Target, FeS cluster biogenesis domain-containing protein: MIADNIIIMMCITDEATGIIQEMQKEMTPDLYLTLFSGGVGCGAPVIKLEMKPALEDDIIENISGFEIRIRPAIMKFLPDAEILVEDTFWGKKLKVKTVYGCR

Starting nanobody binder, numbered sequentially: QVQLVESGGGLVQAGGSLRLSCAASGSSFIILSMGWYRQAPGKQRELVAVITIDGTTNYADSVEGRSTISSDNAKNTVYLQLSSLKPEDTAVYYCNAELLFPRTTSFVVDYWGQGTQVTVSS

Structure prediction before any mutation:
């Protein structure tokens, strides 16, 4: 019964892994990788991954070797989500793609 | 290390006005945009106003005509002036900044402030 935790089946692309590691080098040690709602789009929360202060009710998961904090309200939107990189005019940016909301 | 600090919130009577400030501090980044979002109880966070590096401004329909976003680039600070306040403007207001970190592989990160409460009483 080792897998009796709530299991979030997400993946992180190799390119996103590299950006997360660089991002962690720029942040203070009291900030943590956090999945949260960045707003609403197409009737569902827009999920984001950013470095944020911990909250007491955060759910902590290991995803692809990273300790990631999850705001409880968005847990139900995370199955099959992917953390990936999008190219922007200015540079590379982390994106969370979910199976809900705008695709 | 990056910090965004909001100020200027509080209790205001309907029909009044207020000015929110957000100062960005830290090193080794370029501010691509700064702006304000708000989240009312039981609702999702929504855009209020944003100003980009080229000076372009954008406003939500709900505040257009009664809000002004501006910046003081020397202080890395953005201001939101909101007038004709209504009870439905009651929310926590969050500063957001889109930051570019110019490195061997440049990357862009969105940063958020802790939020400042605005309460509009009738």
């Amino acid at each position: 019964m080792i897998a009796d935790n709530i299991i979030i089946m997400m993946c992180i692309t190799d390119e996103a892994t590299g950006i997360i590691q660089e991002m962690q080098k720029e942040m203070t040690p009291d900030l943590y990788l956090t999945l949260f709602s960045g707003g609403v789009g197409c009737g569902a929360p827009v999920i984001k991954l950013e470095m944020k202060p911990a909250l007491e009710d955060d759910i902590i998961e290991n995803i692809s070797g990273f300790e990631i904090r999850i705001r409880p309200a968005i847990m139900k939107f995370l199955p099959d989500a992917e953390i990936l990189v999008e190219d922007t005019f200015w540079g590379k940016k982390l994106k969370v793609k979910t199976v809900y909301g705008c695709r | 290390q990056v910090q965004l600090v909001e100020s200027g919130g509080g209790l205001v009577q309907a029909g009044g006005s207020l000015r929110l400030s957000c100062a960005a501090s830290g090193s080794s980044f370029i501010i691509l945009s700064m702006g304000w979002y708000r989240q009312a109880p039981g609702k999702q966070r929504e855009l209020v106003a944003v100003i980009t590096i080229d000076g372009t401004t954008n406003y939500a329909d709900s505040v257009e005509g009664r809000s002004t976003i501006s910046s003081d680039n020397a202080k890395n600070t953005v201001y939101l002036q909101l007038s004709s306040l209504k009870p439905e403007d009651t929310a926590v207001y969050y500063c957001n900044a889109e930051l570019l970190f110019p490195r061997t592989t440049s990357f862009v990160v969105d940063y958020w402030g802790q939020g400042t409460q605005v309460t509009v009483s009738s």

All structures and binding outcomes here are computed, not measured.

## Trial 1

The starting design, the first template, receives two CDR3 changes: R to I at position 103 and Y to E at position 111. R103 forms a salt bridge with target E26, and Y111 rests against target M27. The calculation strongly disfavors the pair and yields no reliable binding pose. Removing a positive charge and adding a negative one near target glutamates may both contribute.

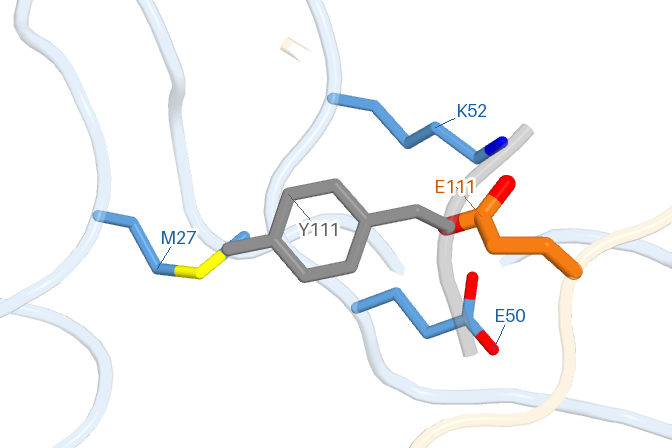
Y to E at position 111 is shown near target M27, E50 and K52, with the old side chain gray, the new one orange and target residues blue. These views use one predicted model apiece and draw its polar contacts as dashes; a bond that most other predictions lack is treated as absent in the text.

## Trial 2

The changes are T to H at position 105 and S to H at position 106. T105 lies against target K92, and S106 hydrogen-bonds to that lysine backbone to backbone. Together they are predicted to be deleterious. The variant cannot be placed with confidence; two rings may fit this stretch of CDR3 poorly.

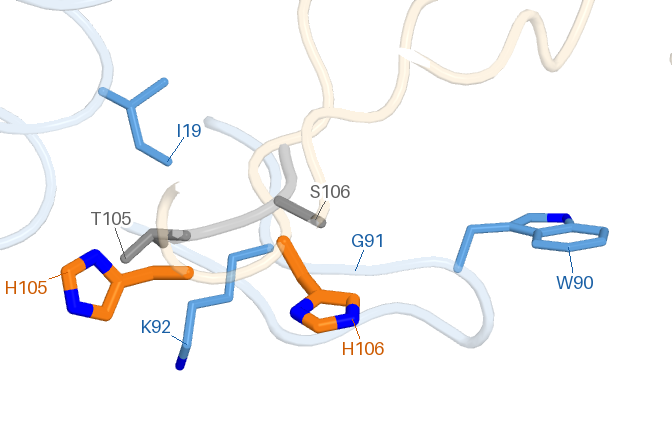
The histidines introduced at 105 and 106 appear with target I19, W90 and K92.

## Trial 3

D to T at position 110 replaces a CDR3 aspartate that pairs with target K93 but sits near the like-charged target E50. The change is predicted to be highly beneficial, and the variant becomes the template.

T110 packs against target E50 and makes a backbone hydrogen bond with target M51, while binder Y111 shifts from target M27 to M51. Binder V2 and S28 gain hydrogen bonds to target M27 and E26, respectively. Relief of charge repulsion probably outweighs the lost salt bridge and lets the backbone settle against the target strand.

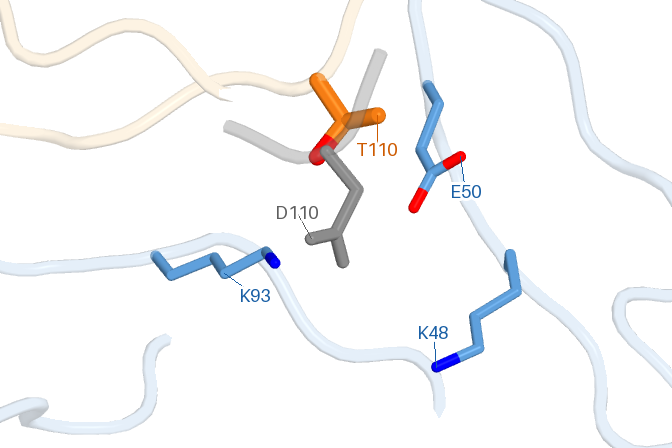
D to T at position 110 is drawn with target K48, E50 and K93.

## Trial 4

F to W at position 107 enlarges a CDR3 ring that contacts I19, E22 and M23 on a target helix. It is predicted to destabilize the complex severely. No dependable pose emerges, so the loop in this template may be unable to accommodate the indole.

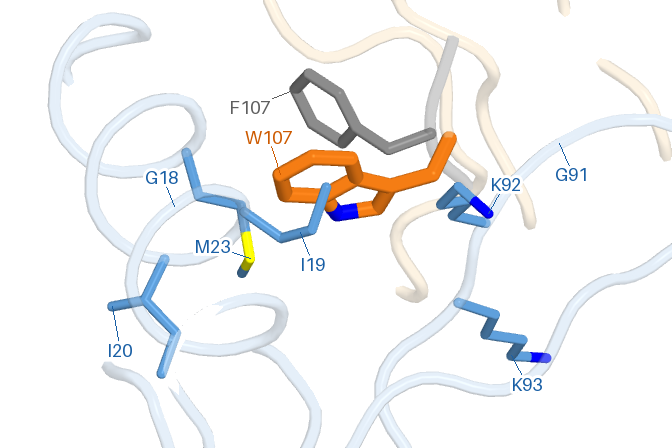
F to W at position 107 is overlaid on the template pose near target I19, M23 and K92.

## Trial 5

L to P at position 32 accompanies T to I at position 110. L32, in CDR1, touches target W90, and T110 engages target E50 and M51. The combination is heavily disfavored by the calculation, and its placement is uncertain. Proline could distort CDR1, or isoleucine could crowd the backbone pairing.

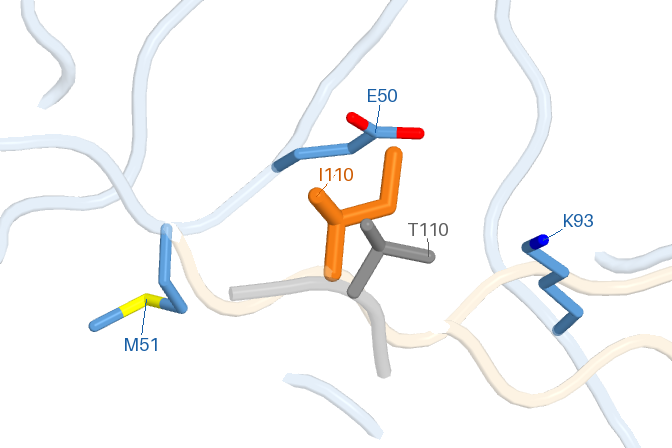
T to I at position 110 is superimposed on the template pose beside target E50, M51 and K93.

## Trial 6

This trial combines T to S at position 104 with V to M at position 109. T104 has no consistent partner, and V109 touches target M23. The calculation favors the pair, and both changes are carried forward.

S104 still makes no lasting contact, whereas M109 reaches target M23, E50, M51 and L94. Binder V108 loses target G91. The long, flexible methionine plausibly fills space between the target's helix and strands, although this trial does not isolate its effect.

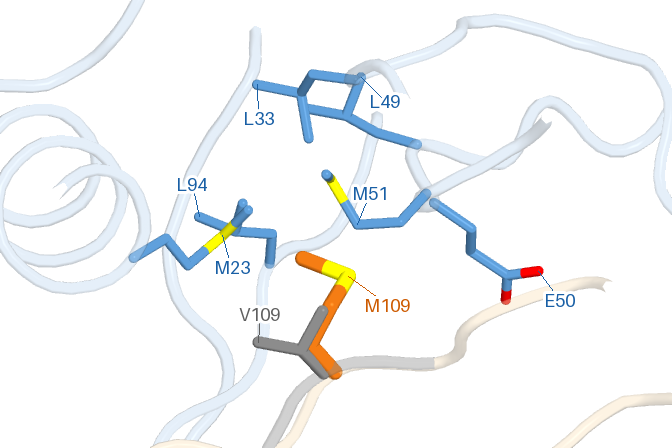
V to M at position 109 is shown among target M23, E50, M51 and L94.

## Trial 7

S to P at position 106 is paired with F to W at position 107. S106 bonds to the backbone of target K92, and F107 lies on the target helix. The changes are predicted to stabilize the complex, and both enter the template.

P106 keeps the backbone bond, and W107 adds target E26 to I19, E22 and M23, while binder S28 loses its hydrogen bond to E26. The contrast with trial 4 suggests that tryptophan depends on its surroundings. Proline may shape the loop to suit it, though S104 and M109 are also new since that trial.

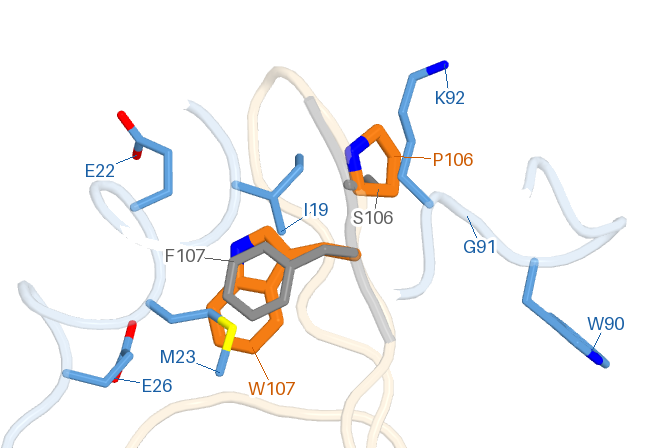
The new P106 and W107 appear with target I19, E22, M23, E26 and K92.

## Trial 8

The changes are L to F at position 32 and Y to W at position 111. L32 contacts target W90, and Y111 now sits against target L31 and M51. The result is predicted to be strongly deleterious. Both new rings retain those partners and W111 adds target E26, but binder L100 loses target W90. The extra bulk may disturb neighboring packing.

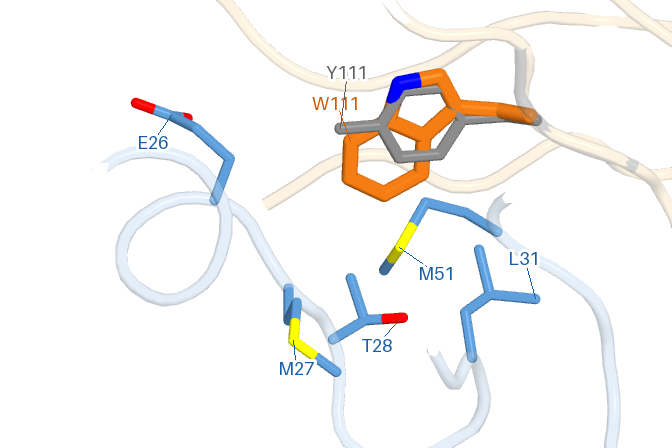
Y to W at position 111 is drawn with target E26, L31 and M51.

## Trial 9

F to A at position 101 and T to D at position 105 alter CDR3 residues that lean on target E26 and K92, respectively. A large destabilization is predicted, with no trustworthy pose. Lost aromatic packing or a poorly placed charge could be responsible.

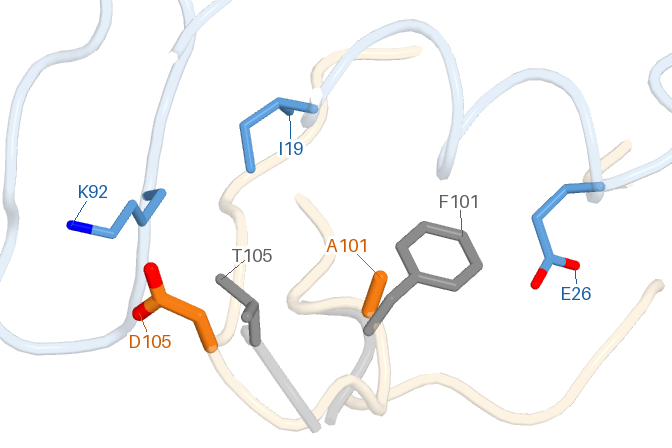
The new A101 and D105 are laid onto the template pose near target I19, E26 and K92.

## Trial 10

P to W at position 106 comes with Y to Q at position 111. P106 bonds to target K92, and Y111 contacts target L31 and M51. The calculation sharply disfavors this variant.

W106 preserves the backbone bond, but Q111 only grazes target M27, L31 and M51. Binder M109 trades target E50 and M51 for M27, and binder T110 loses its bond to M51. This pattern suggests that the tyrosine helps hold its neighbors against the strand, though W106 may also carry a cost.

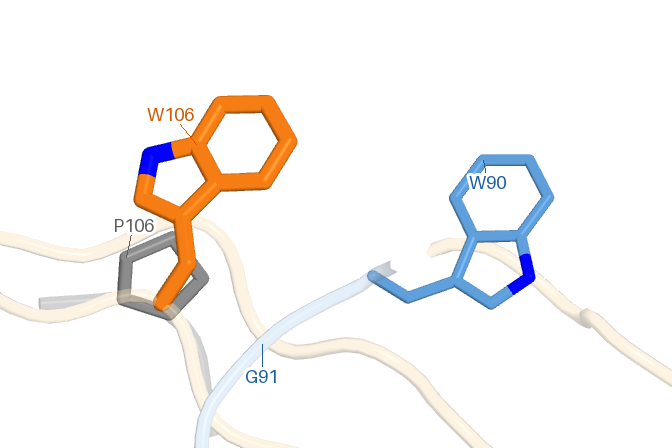
P to W at position 106 is shown beside target W90 and G91.

## Trial 11

Y to L at position 111 alone replaces the ring lying on target L31 and M51. It is predicted to be highly deleterious. Leucine makes only glancing contact, binder M109 leaves target E50 and M51, and the backbone bond of binder T110 disappears. Hydrophobicity alone seems insufficient here.

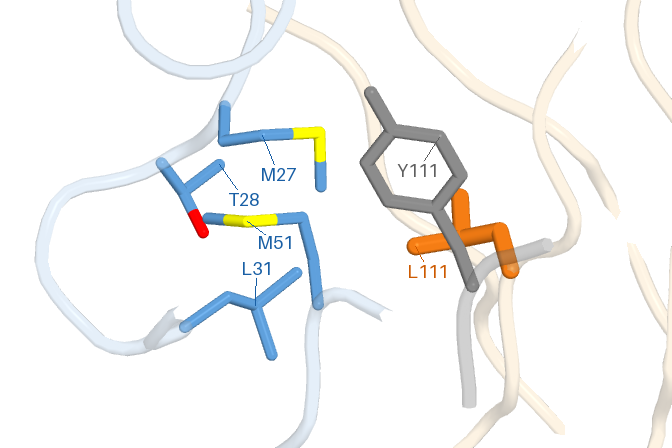
Y to L at position 111 appears with target M27, L31 and M51.

## Trial 12

The changes are P to L at position 106 and M to V at position 109. P106 bonds to target K92, while M109 spans target M23, E50 and M51. The pair is predicted to destabilize the complex greatly. L106 keeps the bond, but V109 reaches only M23, and binder T105 loses K92. Both shorter reach and a looser loop may matter.

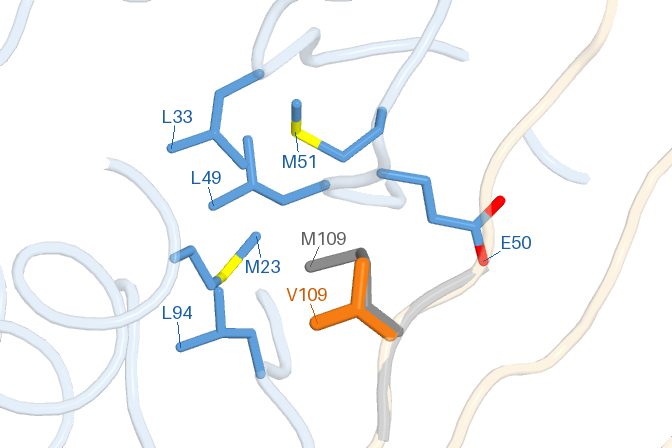
M to V at position 109 is drawn among target M23, E50, M51 and L94.

## Trial 13

L to D at position 32 and F to L at position 101 replace residues touching target W90 and E26, respectively. The variant is strongly disfavored by the calculation and has no well-defined pose. A carboxylate probably suits the tryptophan surface poorly, and leucine may not substitute for the ring.

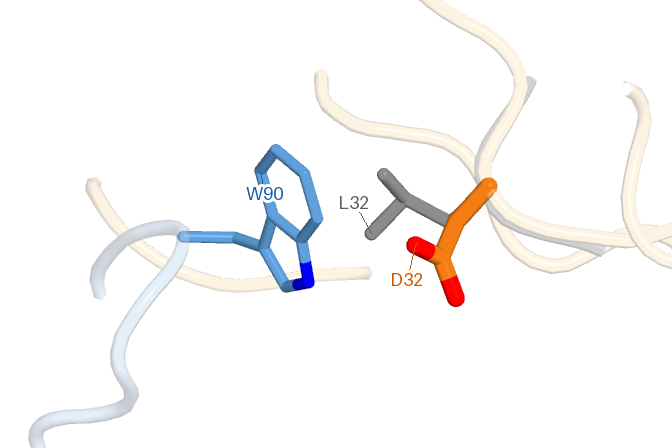
L to D at position 32 is overlaid on the template pose beside target W90.

## Trial 14

Y to M at position 111 puts a flexible chain where the ring meets target L31 and M51. The predicted effect is severely deleterious. M111 turns to target M27, as does binder M109, which leaves target E50 and M51. Binder T110 again loses its backbone bond, consistent with tyrosine anchoring this segment.

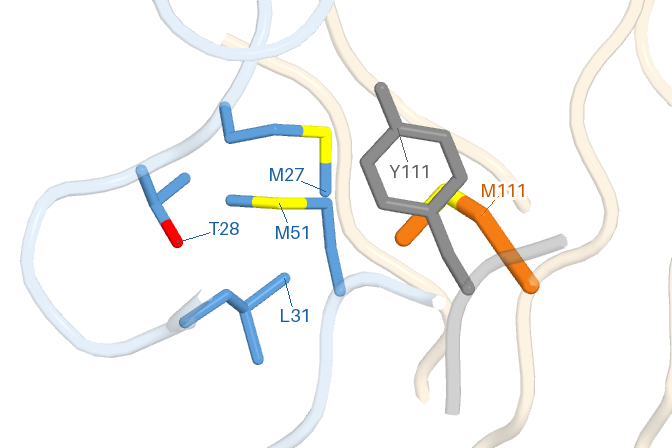
Y to M at position 111 is shown with target M27, L31 and M51.

## Trial 15

S to K at position 27, in CDR1, joins R to K at position 103. Both original residues engage target E26, by a hydrogen bond and a salt bridge, respectively. The pair is predicted to be neutral, and the template stays. K27 has no stable contact, while K103 keeps the salt bridge, suggesting that either positive residue serves at 103.

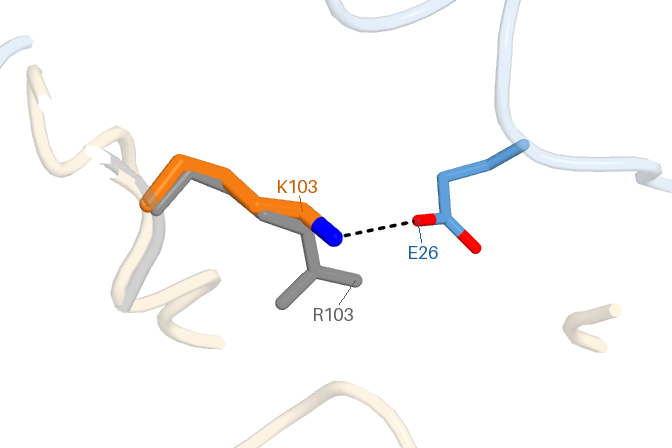
R to K at position 103 is drawn with target E26.

## Trial 16

L to F at position 32, which touches target W90, is now tested alone. The calculation disfavors it. F32 still meets W90, so the contacts do not explain the decline. The larger penalty in trial 8 suggests that W111 adds a cost of its own there.

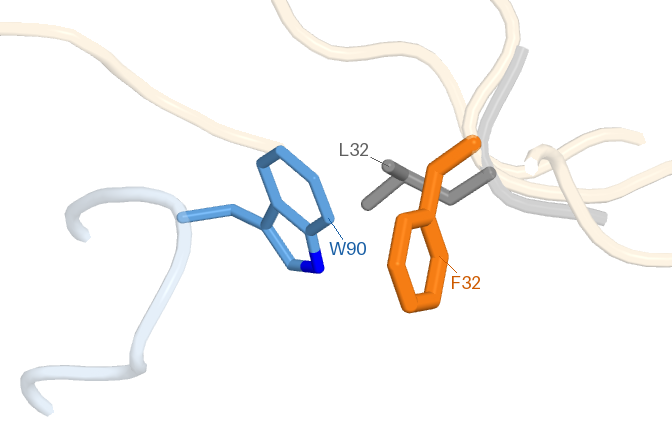
L to F at position 32 appears beside target W90.

## Trial 17

T to F at position 105 is combined with Y to V at position 111. T105 contacts target K92, and Y111 contacts target L31 and M51. The changes are predicted to be strongly destabilizing. F105 moves to target I19 and E22, while V111 retains the tyrosine's partners. Leaving K92 or covering less surface at 111 could account for the result.

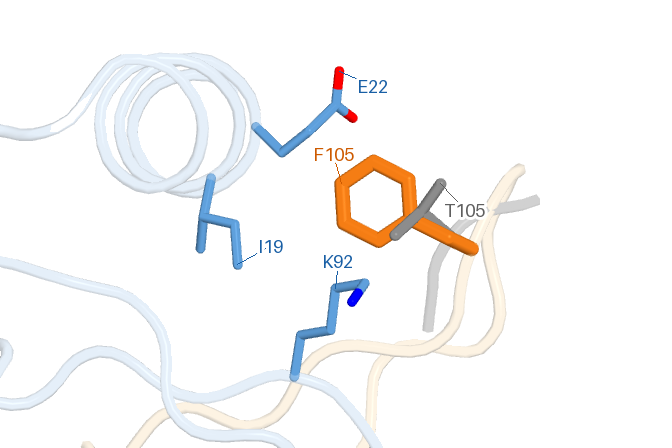
T to F at position 105 is shown with target I19, E22 and K92.

## Trial 18

T to A at position 110 trims a residue that touches target E50 and bonds to the backbone of target M51. The change is predicted to be neutral and is not adopted. Alanine keeps both interactions, which suggests that the gain in trial 3 comes from removing aspartate rather than adding a hydroxyl.

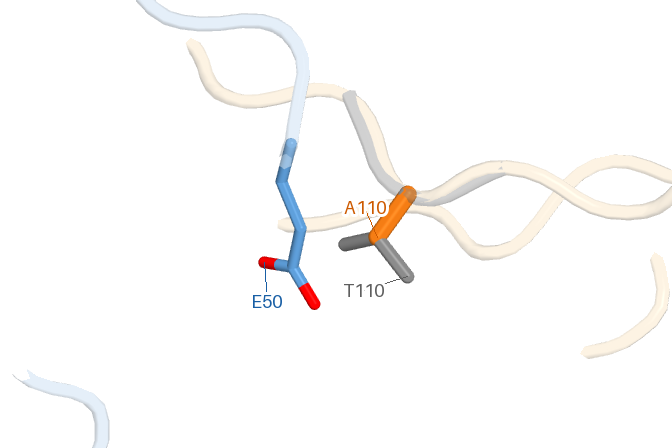
T to A at position 110 is drawn beside target E50.

## Final design and target preferences

The best design is the template from trial 7: QVQLVESGGGLVQAGGSLRLSCAASGSSFIILSMGWYRQAPGKQRELVAVITIDGTTNYADSVEGRSTISSDNAKNTVYLQLSSLKPEDTAVYYCNAELLFPRSTPWVMTYWGQGTQVTVSS

It carries S104, P106, W107, M109 and T110, has a confidently modelled interface, and is strongly favored over the start by the calculation.

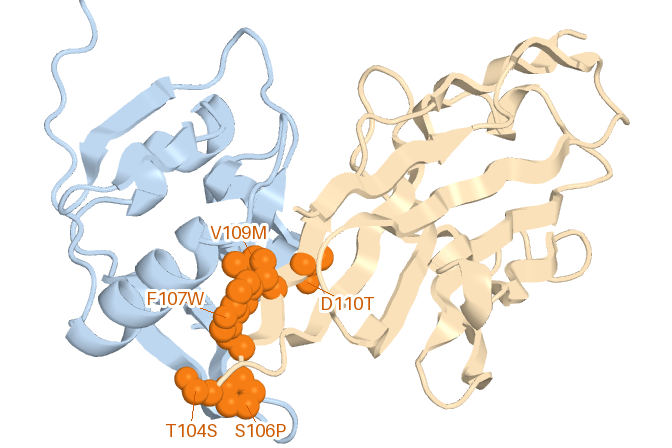
The final complex shows the target in pale blue, the binder in pale orange and the changed side chains as orange spheres.

The predictions favor a CDR3 that bonds backbone to backbone with target K92, through binder positions 106 and 108, and with target M51, through a small, uncharged residue at 110. They favor tyrosine at 111 over every replacement tried. Methionine at 109 and the P106–W107 pair are also favored, though only as parts of double changes.

The favored binders also keep L32 on target W90, T105 on target K92, and F101 and a positive residue at 103 beside target E26. Binder E98 pairs with target K93, and framework R45 and W112 contact target F36, but these three positions are untested.

The predictions argue against aspartate beside target E50, phenylalanine at binder position 32, tryptophan at 107 without the accompanying loop changes, and changes that pull binder residues 109 to 111 away from target M51.